Student: The target is a DUF2799 domain-containing protein from Vibrio, and the binder is a 67-residue minibinder.

Target sequence: MKIKLLLLVSGAAMMGCASEPVDLTTITNWQKYGFEQANKGNVMLSDSEISADDFALYKQGYEVGKKAYCSQDAYNLGMRGNTYHGICDDVSQDFKTQYELGRLEYLALKEKFDSE

Starting binder sequence: SAHLPDPEVIAALQALIAAVENDPDIDLKEIKRIFRQLLEDNPDQSDKANSLAVEFRRLVFEAEEAQ

Predicted starting complex, target first:
Amino acid sequence: MKIKLLLLVSGAAMMGCASEPVDLTTITNWQKYGFEQANKGNVMLSDSEISADDFALYKQGYEVGKKAYCSQDAYNLGMRGNTYHGICDDVSQDFKTQYELGRLEYLALKEKFDSE
Amino acid sequence: SAHLPDPEVIAALQALIAAVENDPDIDLKEIKRIFRQLLEDNPDQSDKANSLAVEFRRLVFEAEEAQ
């Protein structure tokens, strides 16, 4: 009786987070996927991983998501301790600098907390 | 000592935040200890977990100032 339920718990531990490899064969809306990946700050997939037609849709969505992502407050992004993968470096002169200033404030907060 | 999956770390951080927000008599020393142990046991945090950890640290400082 007891044994069958234990296997369900193991399966639940595999529920995805943003850092998991994505099974590209499950993607049905490449524009949406591209937008969502860029809006998370993720680096663009290479065109060798996707069919040419799917990549064109993916890239369209990605460029829209990247514009939105790079319009956010970079100082606040750094202050939250979020990782910056560099995707705005080619389109914004100040994004990386503002991110790094915010990240310094994050590290100062963490150091103060850890010293108590 | 076992690393928790990211959704469980996030849920634990959300619970710690709620505890500080909702209990004016909370033992701040003890909840800080629990928080530190959670992060020590789970050193590779996602961006969301990092943001919640920042929020928690700020809430604790605000609560300490109010005492």

What does the site look like?

Tutor: The target's helices contribute M79, R80, E105, Y106, L109, K110, K112 and F113. Its loops add M1, K2, L5, L8, A12, M14, N82, S115 and E116. Every structure and every effect on binding here is computed, and none is measured.

Student: Does K32H/S51R/R57K make the starting design a weaker binder?

Tutor: Yes, it is predicted to be weaker. Binder helix 2 trades a lysine for histidine, while helix 3 gains an arginine at 51 and keeps its positive charge at 57. Neither design can be placed reliably on the target, so contacts cannot explain the difference. The start stays.

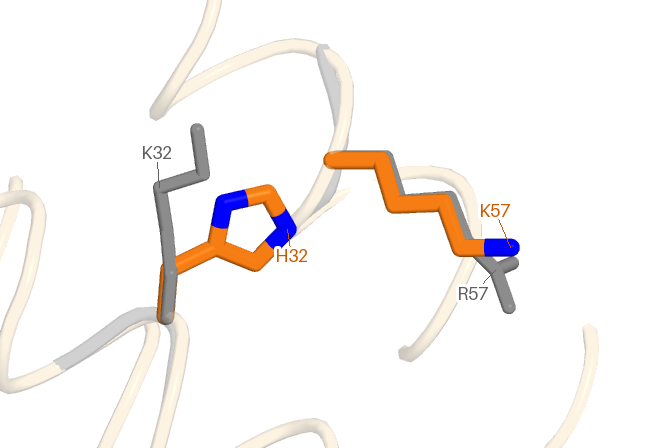
R57K and K32H, with the old binder laid onto the new pose, old side chains gray and new ones orange; target residues, blue in close-ups, are too distant to draw. Dashes in these pictures mark polar contacts in a single prediction; the text counts only contacts that most of the models share.

Student: Does F35R/F56A bring about stronger binding than the start?

Tutor: No, modelled binding weakens. Aromatic rings on binder helices 2 and 3 give way to a charged chain and a methyl group. That may cost hydrophobic packing, but both poses are uncertain. Neither swap is kept.

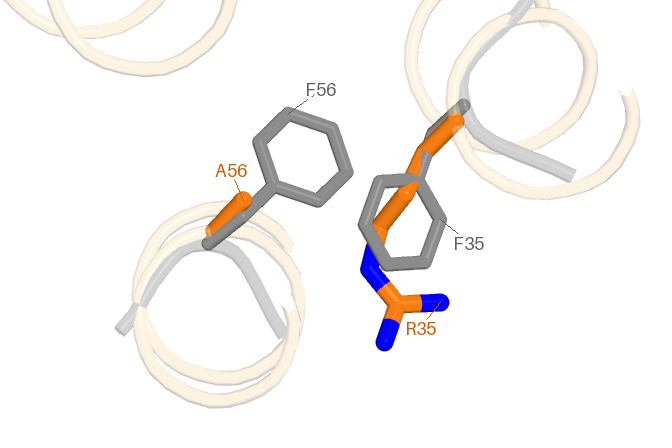
F35R and F56A, with the old binder laid onto the new pose and no target residue near enough to draw.

Student: True or false: relative to the start, R36N/D47Q/N50K would favor binding.

Tutor: True, and the predicted gain is large. The binder now has a credible pose. On helix 3, Q47 hydrogen-bonds to target R80 and N82, and K50 to target N82. N36, on helix 2, only grazes target F113. Glutamine can both donate and accept hydrogen bonds, which plausibly suits this polar patch, though no swap can be credited alone. All three carry forward.

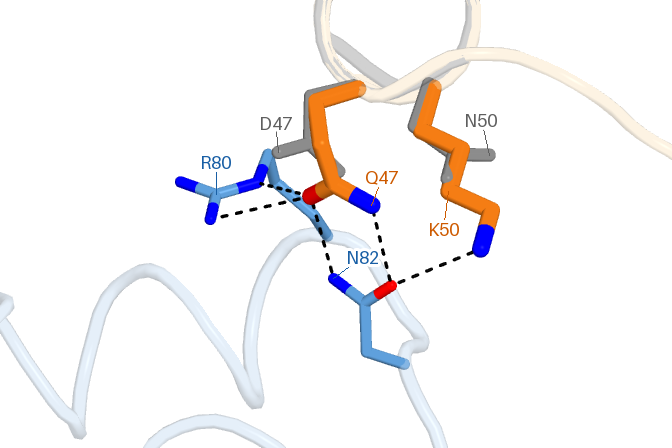
D47Q and N50K beside target R80 and N82, with the old binder laid onto the new pose.

Student: Would K50H/V54Y/F61W hurt the binder's grip?

Tutor: Yes, it is expected to weaken greatly. Before these helix 3 swaps, K50 bonds to target N82, V54 brushes target M79, R80 and L109, and F61 rests on target K112. Afterward there is no dependable pose. Histidine may lack the reach, or the larger rings may crowd the interface. The best design so far stands.

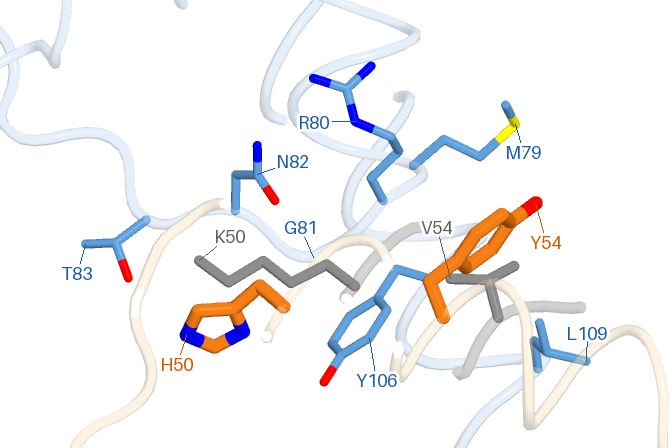
V54Y and K50H near target M79, R80, N82, Y106 and L109.

Student: Predict the outcome of Q47D/F61V on complex formation.

Tutor: It is predicted to be favored. Like Q47, binder D47 hydrogen-bonds to target N82, but it lies against target R80 and forms a salt bridge with it. V61 keeps the contact F61 has with target K112 and adds F113, perhaps because a smaller side chain lets the helix settle closer. The pose shifts, and binder K50 loses its bond to target N82. Both swaps are kept, their separate effects unknown.

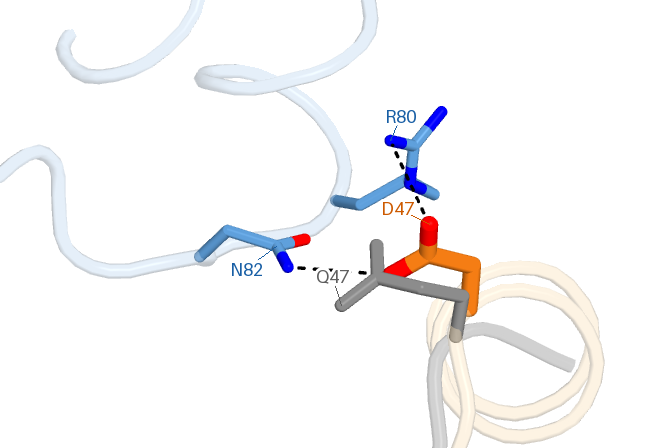
Q47D beside target R80 and N82.

Student: I'm tempted to drop P7E/F35Y/R57M. Would that mean missing a better binder?

Tutor: Yes, keep it; it is predicted to bind better. Position 7, on helix 1, has no lasting target contact either way. Y35 sits against target F113 as F35 does, and M57 covers target L109 and F113 as R57 does. The gain may come from a shift in pose that presses binder V54 against target R80 and Y106. This becomes the best design so far.

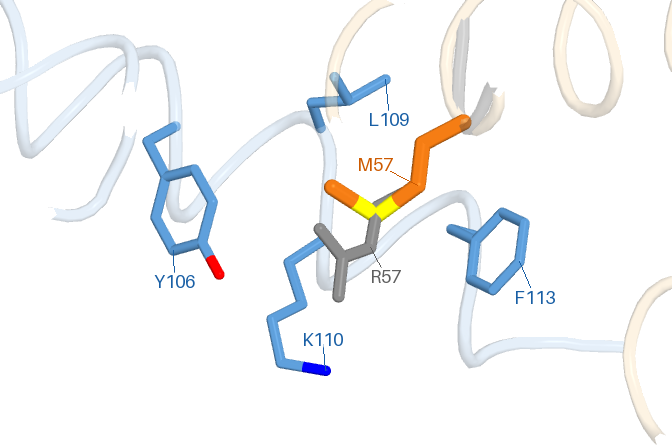
R57M near target Y106, L109, K110 and F113, with the old binder laid onto the new pose.

Student: Does D44S/D47G/E65R make this a weaker binder?

Tutor: Yes, weaker in the prediction. Glycine at 47 gives up the salt bridge to target R80 and the hydrogen bond to N82, and it tends to destabilize helices. Loop residue 44 loses faint contact with target A18 and S19, as does helix 3 residue 65 with target K112. The shifted pose brings binder I34 against target L5, apparently too little to compensate. Nothing carries forward.

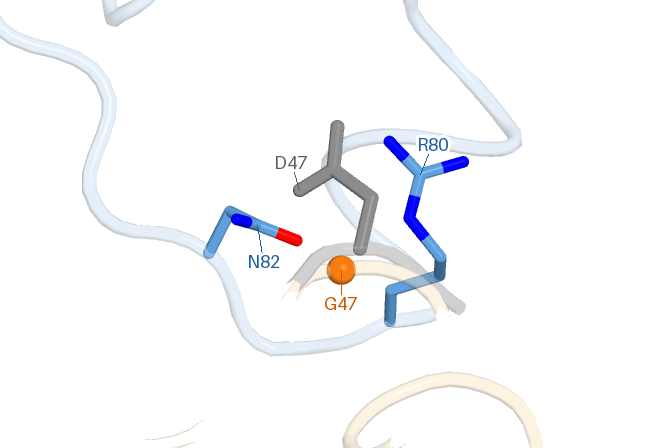
D47G beside target R80 and N82.

Student: Does H3Y/D47Y/V54W give stronger binding than the best design so far?

Tutor: No, computed binding weakens, so it is set aside. Binder loop residue H3 lies against target G16 and hydrogen-bonds to its backbone, whereas Y3 only skims G16 and A18. As the pose moves, Y47 bonds to the backbone of target K40 and leans on L77 and N82, losing the R80 salt bridge. W54 bonds to the backbone of target M79 and contacts M79 and R80, but leaves Y106. The new contacts seem not to repay the lost ones.

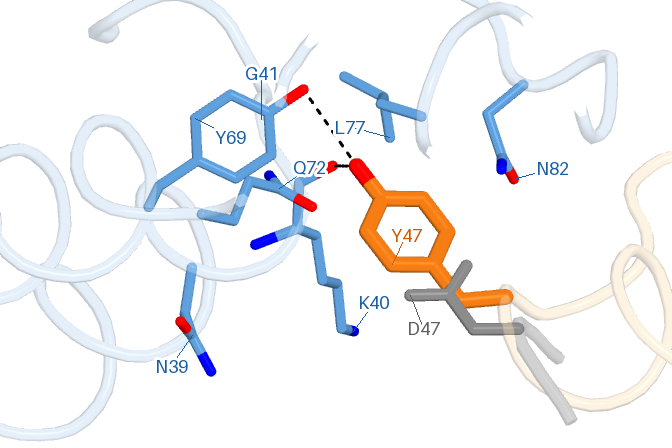
D47Y among target residues including K40, L77 and N82.

Student: True or false: D41E/D44E/K50E/F56W would favor binding.

Tutor: False; it is predicted to disfavor binding strongly. Binder K50 rests against target R80, while E50 only skirts target residues 80 to 83. The pose shifts, and binder D47 loses its close fit against R80. Position 41 stays off the target, 44 stays marginal, and W56 meets target F113 as F56 does. An acid one turn from D47 might unsettle this patch, but the larger ring could matter too. None is kept.

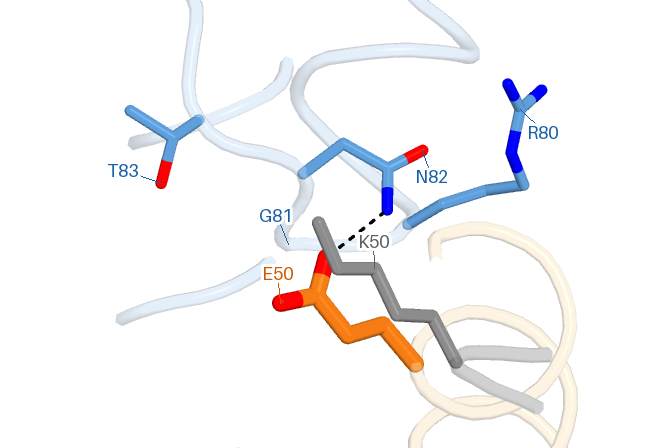
K50E near target R80, G81, N82 and T83.

Student: Would R33S/D41H/S51K/V61M hurt the grip?

Tutor: Yes, modelled binding is weaker. Helix 2 positions 33 and 41 remain off the target, and 51 still just reaches target R80, where lysine might meet repulsion. In the shifted pose, M61 keeps valine's contacts with target K112 and F113 but exchanges nonpolar L109 for charged E116, possibly a poorer partner. The best design so far is unchanged.

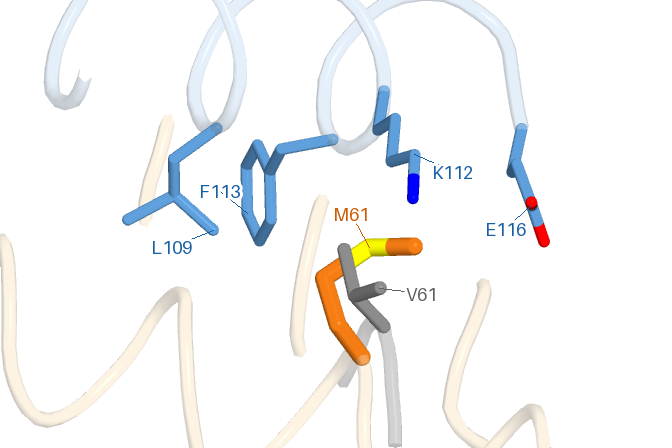
V61M beside target L109, K112, F113 and E116.

Student: What do you predict H3N/P5S/M57R does to complex formation?

Tutor: It is predicted to be disfavored. Binder N3 loses histidine's hold on target G16, and position 5 has no stable contact either way. R57 covers target L109 and F113 as M57 does, but the pose changes and binder V54 loses its packing against target R80 and Y106. Either loss could contribute, and the swaps are left behind.

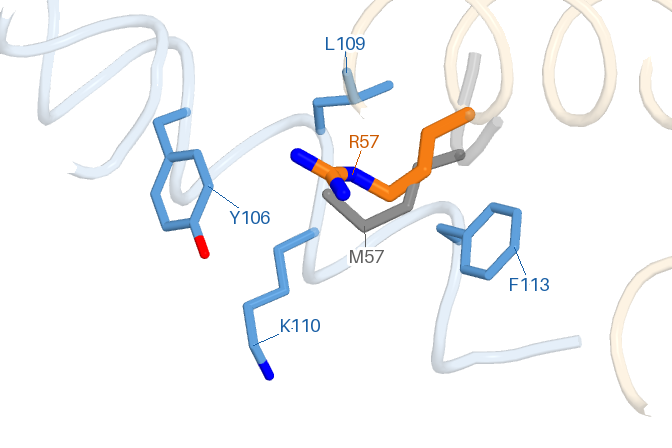
M57R near target Y106, L109, K110 and F113.

Student: If I drop L4M/A15Q/D41E, do I miss a better binder?

Tutor: No, it is expected to bind about the same. In the binder's opening loop, L4 grazes target A12, whereas M4 settles against target S10. Q15, on helix 1, gains a glancing contact with target L6, and 41 stays clear. These contacts appear peripheral, and the best design so far stays.

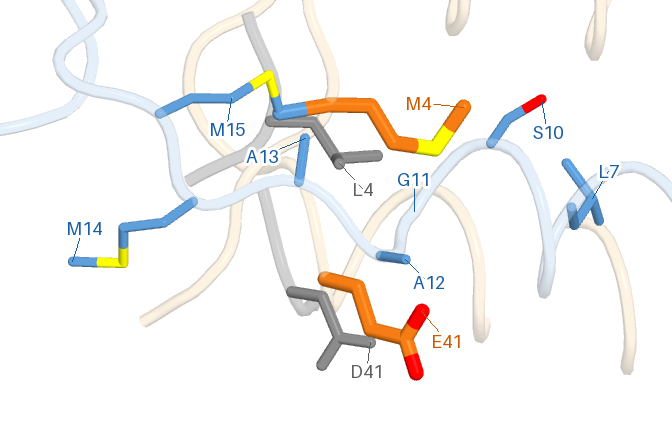
L4M and D41E, with target residues including S10 and A12.

Student: Does I34T/Y35F/D47Q/M57R make this a weaker binder?

Tutor: No, a stronger one by prediction. On helix 2, I34 has no lasting contact, but T34 nestles against target L5 and L8. The other swaps restore earlier residues. F35 and R57 keep their positions' contacts around target F113, and Q47 replaces the salt bridge with hydrogen bonding to target R80 while still bonding to N82. The pose shifts, so binder K50 regains its bond to target N82 and binder V54 loses its fit against target R80 and Y106.

Threonine's methyl group may suit the leucines, but its effect is not isolated. M57R now appears in both a loss and a gain, so its company matters. All four swaps carry forward.

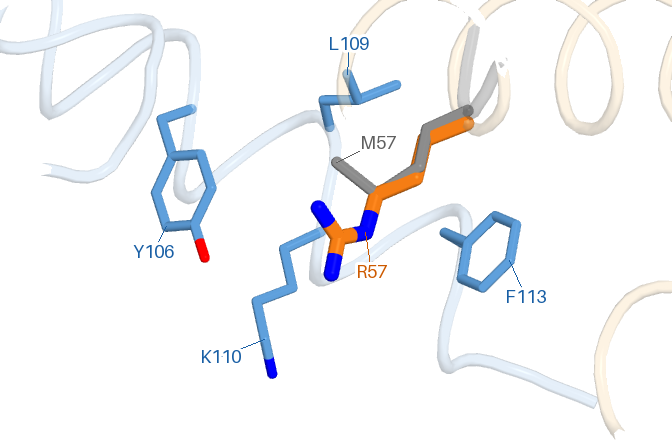
M57R beside target Y106, L109, K110 and F113.

Student: Does H3S/P24E bring about stronger binding than that?

Tutor: No, predicted binding roughly matches it, though the pose moves. Binder H3 by now only brushes target M14, so S3 probably loses little by letting go. Loop position 24 is off the target with either residue. Neither swap is adopted.

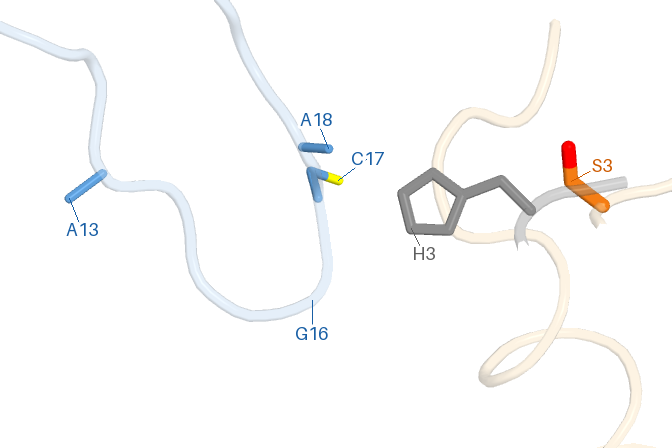
H3S near target A13, G16, C17 and A18.

Student: True or false: K32W/R57I/V61Q would favor binding over the best design so far.

Tutor: False; computed binding falls sharply, and the pose becomes uncertain. Beforehand, binder K32 lies along target F113 and hydrogen-bonds to its backbone, R57 covers target L109 and F113, and V61 meets both plus K112. A rigid ring, a shorter branched chain and a polar amide together probably spoil the fit around F113. None is retained.

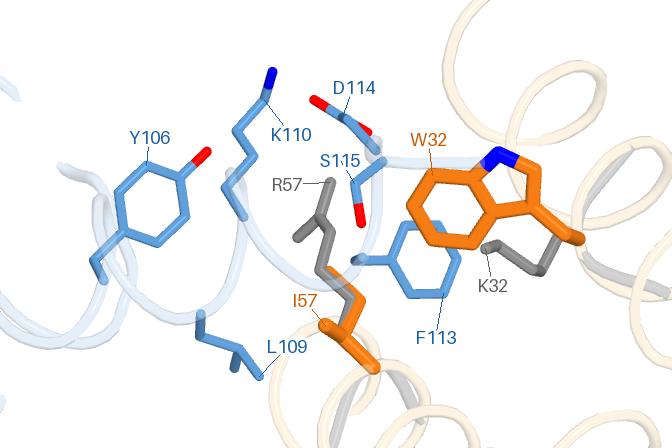
K32W and R57I, laid onto the earlier design's pose, near target residues including L109 and F113.

Student: Would H3N/Q47D hurt the grip?

Tutor: Yes, it is predicted to weaken. N3 loses the light touch on target M14. D47 again makes a salt bridge with target R80 and bonds to N82, but the pose shifts and binder K50 loses its own bond to N82. The same exchange accompanies a gain alongside F61V, so the salt bridge alone seems not to decide the outcome. H3 and Q47 stay.

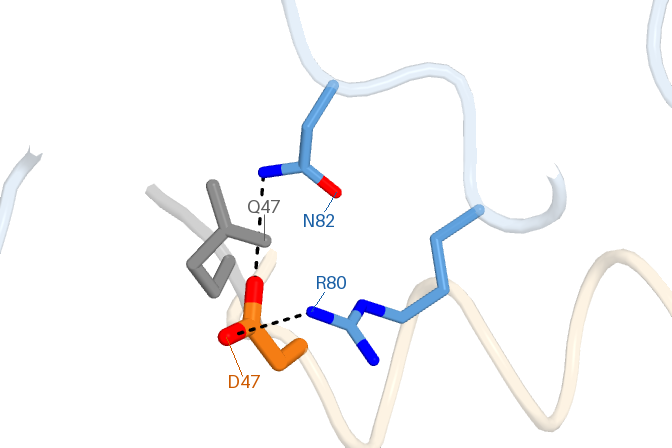
Q47D next to target R80 and N82.

Student: Predict the outcome of A2W/D27I/K32I/V60L on complex formation.

Tutor: It is predicted to be strongly disfavored, with no trustworthy pose. Before the swaps, binder loop residue A2 grazes target A12, D27 grazes target M1 and K2, and K32 and V60 press on target F113. Isoleucine's side chain cannot hydrogen-bond as lysine's can, and leucine may crowd F113, though the cause is unresolved. These swaps are not kept.

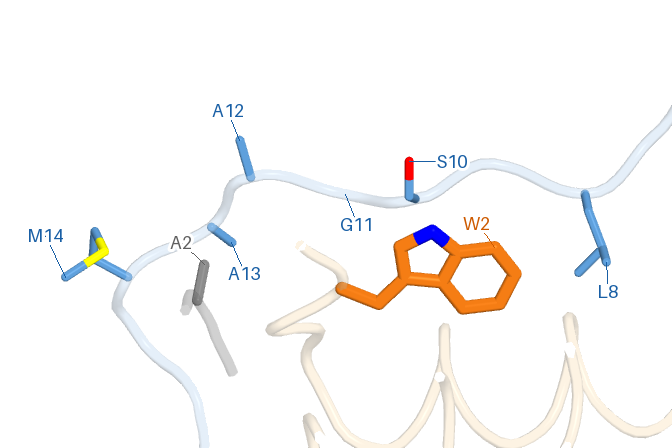
A2W, laid onto the earlier design's pose, near target residues including L8, A12 and M14.

Student: Which design ranks best overall?

Tutor: The one that differs from the start by P7E/I34T/R36N/D47Q/N50K/F61V. It is predicted to bind far better than the start, with a confidently modelled interface.

Its sequence is: SAHLPDEEVIAALQALIAAVENDPDIDLKEIKRTFNQLLEDNPDQSQKAKSLAVEFRRLVVEAEEAQ

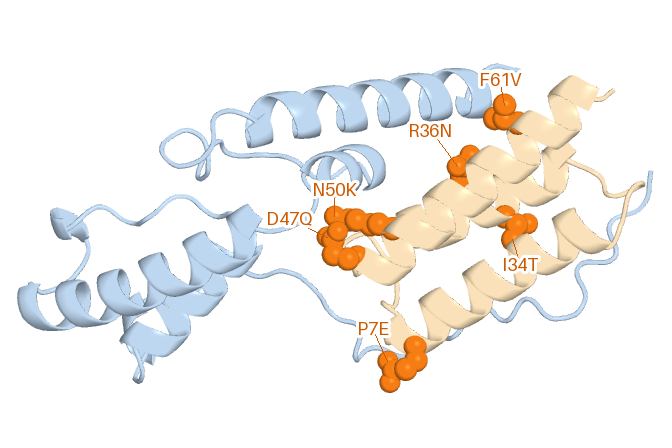
The whole final complex, with the target pale blue, the binder pale orange and side chains that differ from the start as orange spheres.

Student: So what does this target want from a binder?

Tutor: The predictions favor close nonpolar packing around target F113 and L109. The binder supplies aromatics at 35 and 56, compact valines at 60 and 61, and a long, flexible arginine or methionine at 57. Binder K32 adds a hydrogen bond to the backbone of target F113, R58 lies against target M79 and L109, and E65 forms a salt bridge with target K112.

At target R80 and N82 they favor polar partners, with glutamine at 47, or aspartate in some settings, and lysine at 50. Binder L16 and T34 cover target L5, with T34 also reaching L8.

They disfavor designs with glycine or tyrosine at 47, histidine or glutamate at 50, large aromatics at 54, hydrophobic replacements for K32, or tryptophan, methionine or glutamine at 61. Each of those comes with other swaps, so the warnings are inferences from combinations.